# Side-chain edits in a minibinder against CesT

The target was the Tir chaperone protein (CesT) from Chlamydiota.

Target sequence: MMDPFAQLLNDLSLLLDTHLSPDKRGACKLNIEDTLHVQLEPDANREKLLFFSFLSEIPPGKFRENVLRDALKTNADLSTPGTLGFSERNNQLVLFANLNFHPLTAKEVLDFLHLFMAKAQAWKQAIATGQTSNLSPETIQKPLSPFDLKP

Starting binder, a 92-residue minibinder: MKDLTTKELAKIVLSRMIEKYKDYPNLKKLLSLILEKTDEIPDYYLIEPIMILLNPDSKLSDKEKVKKFEEFLKKKLFDENGEFDFNKYKIN

Modelled complex:
Amino acid sequence: MMDPFAQLLNDLSLLLDTHLSPDKRGACKLNIEDTLHVQLEPDANREKLLFFSFLSEIPPGKFRENVLRDALKTNADLSTPGTLGFSERNNQLVLFANLNFHPLTAKEVLDFLHLFMAKAQAWKQAIATGQTSNLSPETIQKPLSPFDLKP
Amino acid sequence: MKDLTTKELAKIVLSRMIEKYKDYPNLKKLLSLILEKTDEIPDYYLIEPIMILLNPDSKLSDKEKVKKFEEFLKKKLFDENGEFDFNKYKIN
């Protein structure tokens, strides 16, 4: 039986020269340089590929308000891929995106993943230094090479 | 990029959410009420609920997500009579 997600992960494995397969929950987790975890999984209808990353815990207070205001500004701007959200359950800023499976190649996923990870890493760093007001597309780090991605 | 106020940014994001959930009349109605009253709601009551509603839950169907969003909004921003209740939401 051909599962589009499993086939996509197989094709992606060849591009990355590694092994990727769905885990028990039907997702695939990537660890980027031990600092960023990105989860790929199909949505409930299996029509979209979801990208998800927890960026940082932000406790209640003025700093959370400032970070979330800057995130709202970024979400309104649509110039970079991915949407920032907030997980109330664990008090974390999250980055997420989705791509329709049709049509979707492993190369397209890899190219998108590089942009997604660059934004995620830039936000993680900006939160750590308290400087989320300075984020722009030009200040986001260069996309990571394929060799930076690990299952 | 034009410098927009927090309320202008919230209106942009809320308008996109209203279009996204146009087939779910109860959620659309709640979001539309928030959009209509945006200028009357202090910024800190707007920002966090909007950002929470943007967080996906990949394990839920669209119908289940919408039901949870409706319950969340009613609990966080509205009283039992359907009026805005600014005392339910504090940022410190």

All structures, and every gain, loss or tie in binding, were computed rather than measured.

## L54Q/S58R/Y89A

In the starting binder, L54 lay against target T83 and F96, S58 hydrogen-bonded to target E41, and Y89 had no stable contact. With these edits, binding was expected to increase, and the mutant became the running best. Q54 kept only T83, while R58 formed a salt bridge with target E41 and reached F52. That charge pair was a plausible source of the gain, although no edit was tested alone.

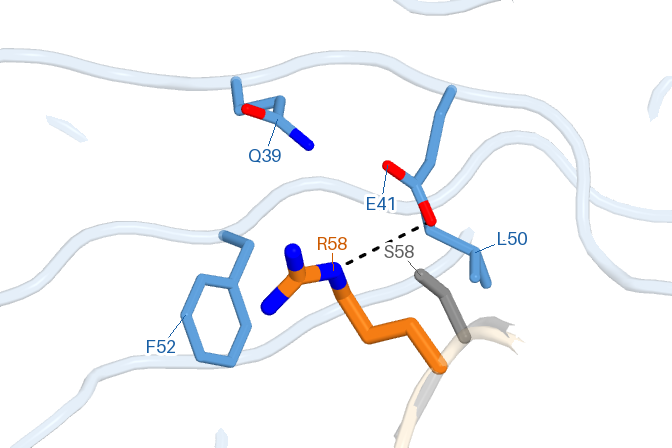
S58R beside target Q39, E41, L50 and F52, with the old side chain gray, the new one orange and target residues blue. Throughout, dashed lines are the polar contacts of just the one model drawn; the description keeps to bonds found in a majority of the models.

## Q54L/R58F

Binder Q54 touched target T83, and R58 paired with target E41. The mutant was predicted to underperform the running best and was dropped. The restored leucine only grazed the target, and F58 lay against target E41, L50 and F52. A ring cannot complement a carboxylate, so the added hydrophobic contact probably failed to repay the lost salt bridge.

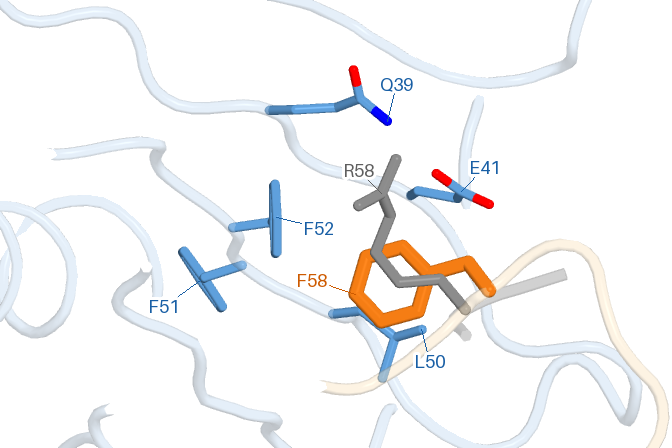
R58F with target Q39, E41, L50 and F52.

## L9F/I12V/F72E

In helix 1, binder L9 touched target L72, K73 and A76, and I12 touched A76; binder F72, in helix 4, brushed target E88. The change was computed to be roughly neutral and was not kept. F9 left L72 but reached target P137 through I140, a stretch that binder V12 and L4 also met. E72 made no lasting contact. The wider footprint brought no evident benefit.

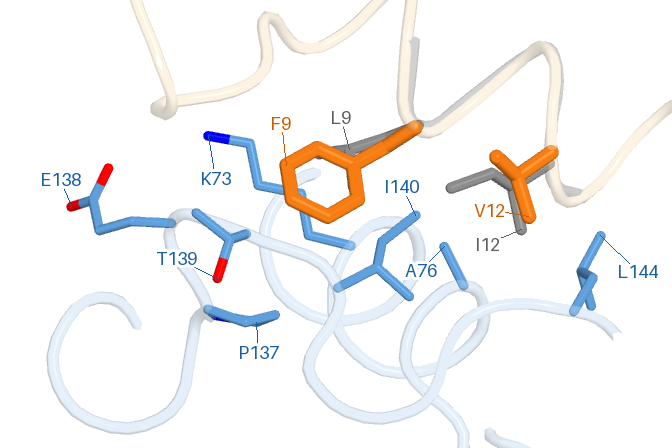
L9F/I12V with target K73, A76 and P137 through I140, the old binder laid onto the new pose.

## L9S/V13F

Binder L9 and V13 both rested on target L72 and A76, with L9 also reaching K73. The mutant and the running best were predicted to bind about equally, so neither edit was retained. S9 still touched target L72 and K73, whereas F13 had no persistent partner. This part of helix 1 appeared tolerant of changes in size.

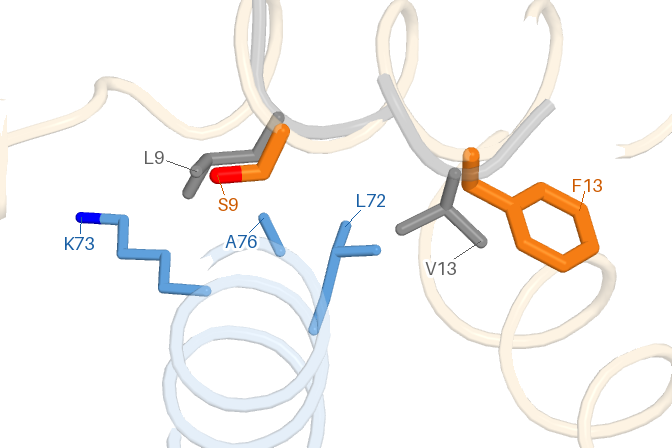
L9S/V13F with target L72, K73 and A76.

## A10N/I50S

Binder A10 and I50 each made only glancing contact with target L72. Modelled binding worsened sharply, and the mutant was discarded. No reliable pose emerged from which to read contacts. Polar side chains may have disrupted hydrophobic packing between binder helices 1 and 3, or their fit around that leucine.

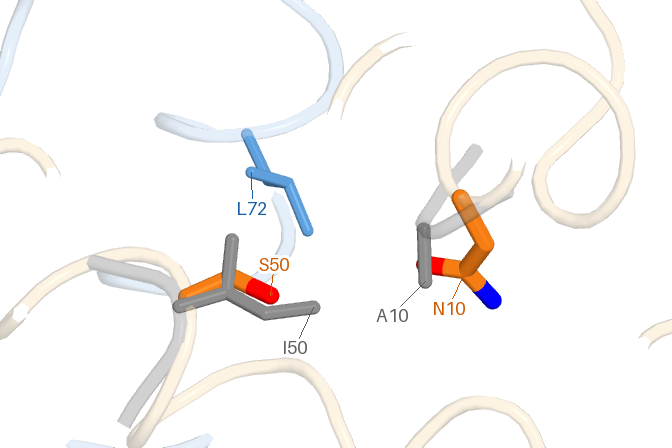
A10N/I50S near target L72.

## I12V/Y44H

Binder I12 sat against target A76, and Y44 against target E65. These edits made the predicted interaction neither appreciably stronger nor weaker, and were not adopted. V12 and H44 kept the same partners, suggesting that a smaller branched residue and a smaller ring sufficed.

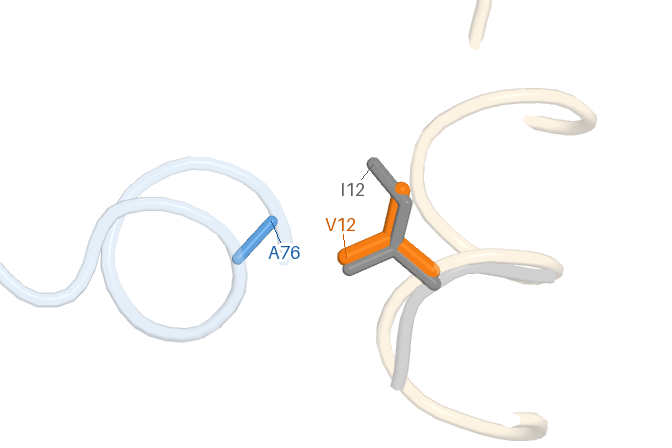
I12V beside target A76.

## Y44I/I47D

In helix 3, binder Y44 touched target E65, and I47 lay across target L68 and R69. Binding was expected to decrease steeply relative to the running best, which stood. I44 still met E65. D47 gained a salt bridge with R69 but lost L68, and the bridge from binder K76 to target E88 disappeared. Replacing hydrophobic cover beside a leucine with a charge probably cost more than the new ion pair returned.

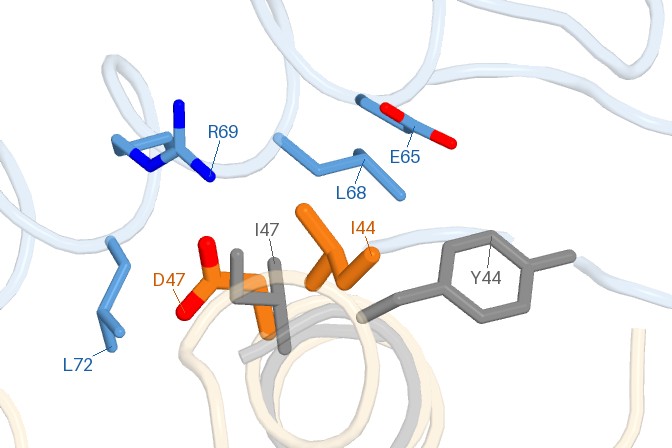
Y44I/I47D with target E65, L68, R69 and L72.

## I52V/F86Y

Binder I52 touched target F86 and E88, while the binder's own F86, in a loop, had no regular target contact. The mutant was predicted to outperform the running best and replaced it. V52 kept the target phenylalanine but released E88, and Y86 stayed off the interface. Withdrawing a nonpolar group from a carboxylate may have helped, but the contacts gave no firm explanation.

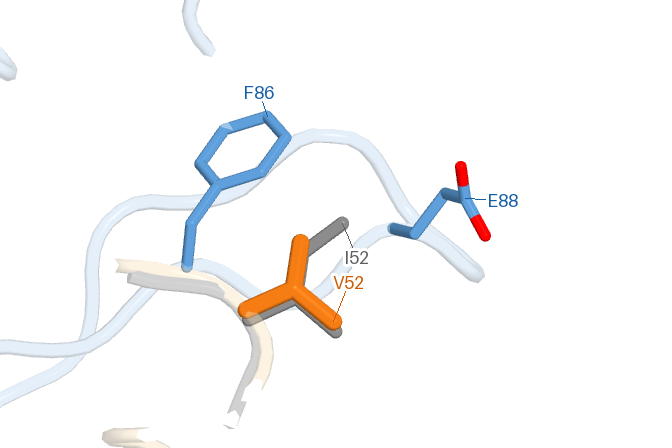
I52V with target F86 and E88.

## I12G/Y44D

Binder I12 rested on target A76, and Y44 on target E65. The change hurt computed binding and was rejected. G12 lost its contact, and binder V13 and T6 lost theirs. D44 paired with target R69 but brought negative charge close to E65. Since valine and histidine had been tolerated here, the likely causes were that repulsion, glycine's poor helix propensity, or both.

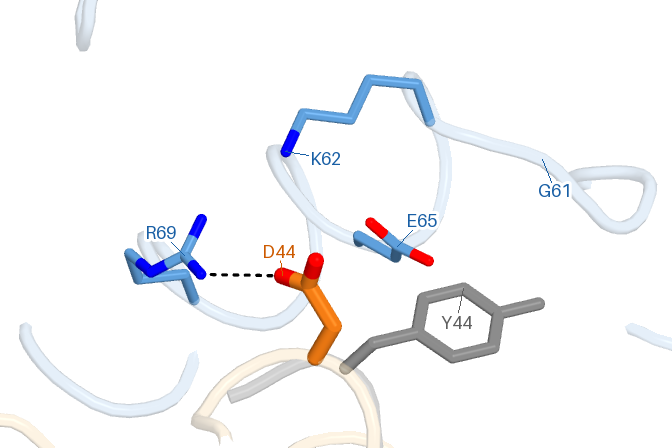
Y44D with target G61, K62, E65 and R69.

## T6V/R16E/K59A

Binder T6 hydrogen-bonded to target R69, and R16 to the backbone of target N75 and A76 while also touching L78. Binder K59 had no consistent partner. The mutant was predicted to bind far more weakly and was set aside. V6 merely skimmed target R69 and L72, E16 lost contact, and A59 grazed target R89. Neither valine nor glutamate offers a side-chain hydrogen-bond donor, and helix 1 probably lost its polar anchors.

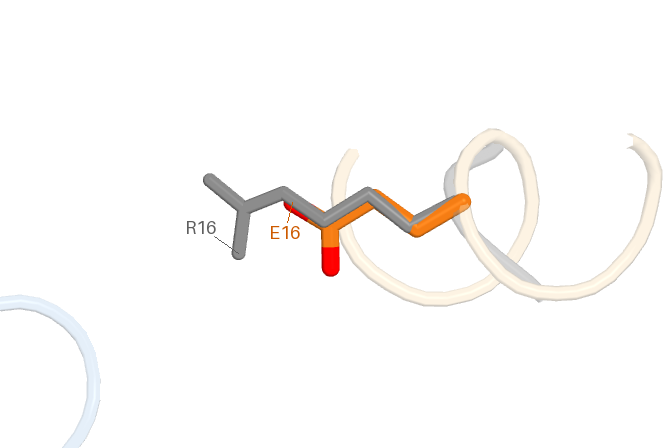
R16E, with the old binder laid onto the new pose and no target residue close enough to draw.

## I12K/M51Y

Binder I12 touched target A76. M51 nestled among target L68, A71, L72 and L84, and made a backbone hydrogen bond with target F86. Predicted binding worsened greatly, leaving the running best in place. The mutant could not be placed on the target with confidence. A rigid tyrosine may not have fitted the pocket that flexible methionine filled, though lysine beside A76 could have contributed.

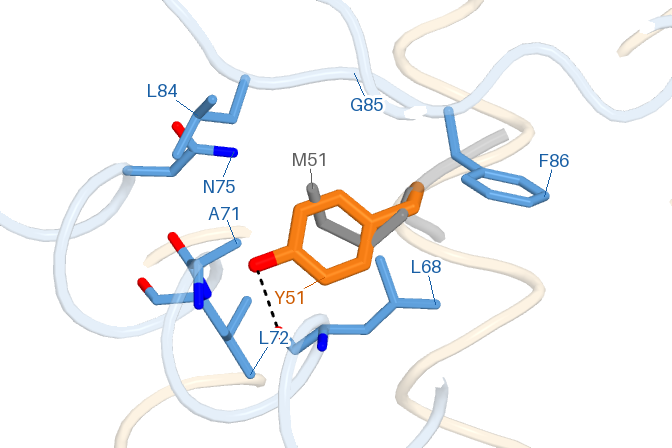
M51Y among target L68, A71, L72, N75, L84 and F86.

## R16I/I47N

Binder R16 bonded to the backbone of target N75 and A76, and I47 covered target L68 and R69. The edits made the modelled interaction much weaker and were not carried forward. I16 touched only target L78, N47 only brushed R69 and L72, and the salt bridge from binder D43 to R69 vanished. Both the lost backbone bonding and the lost hydrophobic cover were plausible causes.

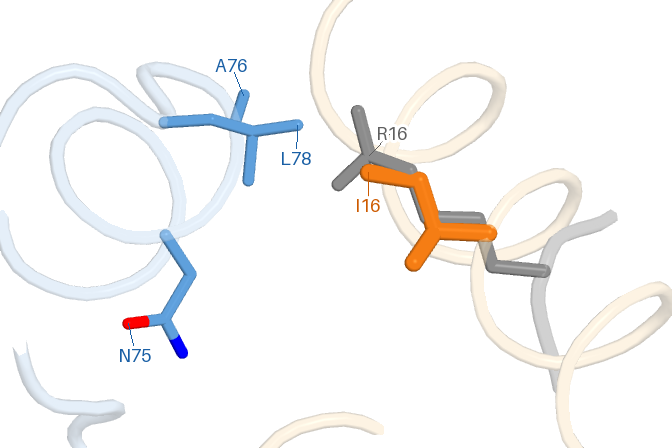
R16I with target N75, A76 and L78.

## E48R/R58Y/F72L

Binder E48 formed a salt bridge with target R64 and touched L68 and F86, though it lay near target E88. Binder R58 paired with target E41, and F72 grazed E88. Binding was expected to decrease, and the mutant was dropped. R48 paired with E88 but faced the like charge of R64, Y58 touched only target L50, and L72 of the binder still grazed E88. Giving up the original charge pairs probably outweighed the new one.

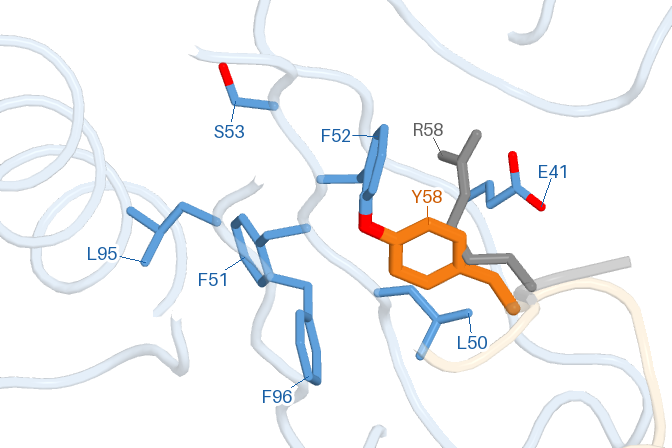
R58Y with target E41, L50, F52 and F96.

## L30M/L33K

Binder L30 and L33, in helix 2, had no sustained contact with the target. The mutant was predicted to outperform the running best and took its place. M30 and K33 also stayed off the interface, and the only addition was binder L9 touching target A76. The contacts did not account for the gain, which may have arisen within the binder's own fold.

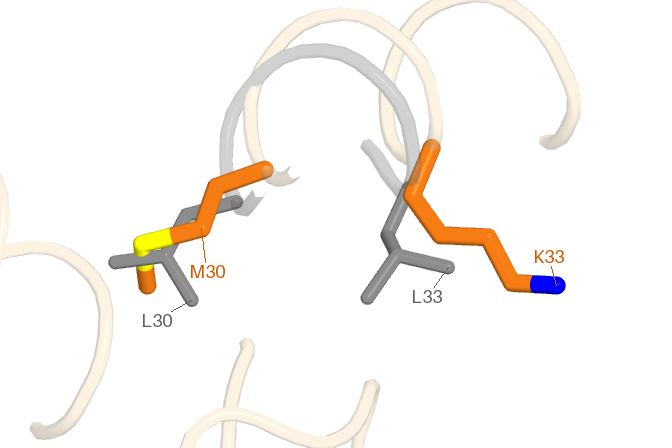
L30M/L33K, with no target residue close enough to draw.

## V13F/I47V/Q54P

Binder V13 touched target L72 and A76, I47 touched L68 and R69, and Q54 hydrogen-bonded to target N75 beside T83. The change severely hurt predicted binding and was rejected. The pose shifted: F13 met target L72 and N75, V47 met L68 and L72, and P54 lost contact. Because V13F had been tolerated alongside L9S, suspicion fell more on the shortened residue 47 and on proline distorting helix 3.

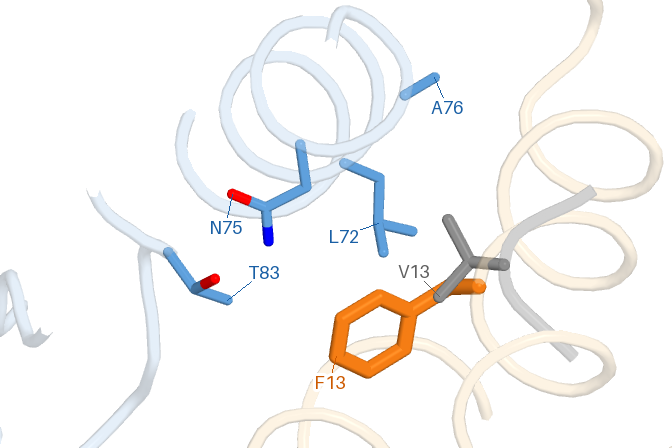
V13F with target L72, N75, A76 and T83.

## The resulting design

The best design carried L30M/L33K/I52V/L54Q/S58R/F86Y/Y89A. It had a confidently modelled interface and was predicted to bind far better than the start.

Final sequence: MKDLTTKELAKIVLSRMIEKYKDYPNLKKMLSKILEKTDEIPDYYLIEPIMVLQNPDRKLSDKEKVKKFEEFLKKKLFDENGEFDYNKAKIN

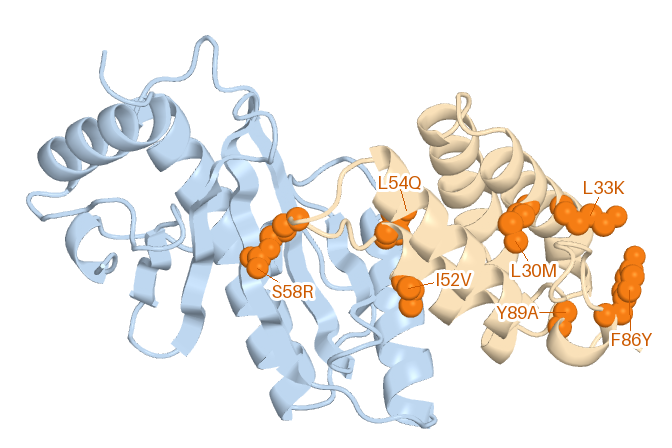
The whole final complex, with the target pale blue, the binder pale orange and side chains that differ from the start as orange spheres.

## What the target wants from a binder

The predictions favored a hydrophobic center on binder helix 3, with methionine at 51 among target L68, A71, L72 and L84, isoleucine at 47 over L68, and valine at 52 against target F86. Around it, they favored matched polar partners: binder R58 with target E41, E48 with R64, T6 and D43 with R69, Q54 with N75, and R16 with the backbone of N75 and A76. Binder positions 9, 12, 13 and 44 accepted some substitutions without improvement.

Because edits came in groups, the warnings are inferences. The predictions disfavored polar residues at binder 10 and 50 together, any tested replacement of I47 or R16, tyrosine at 51, proline at 54, glycine or lysine at 12, and aromatics at 58. They also argued against new salt bridges bought by losing hydrophobic cover or by placing like charges near target R64 or E65.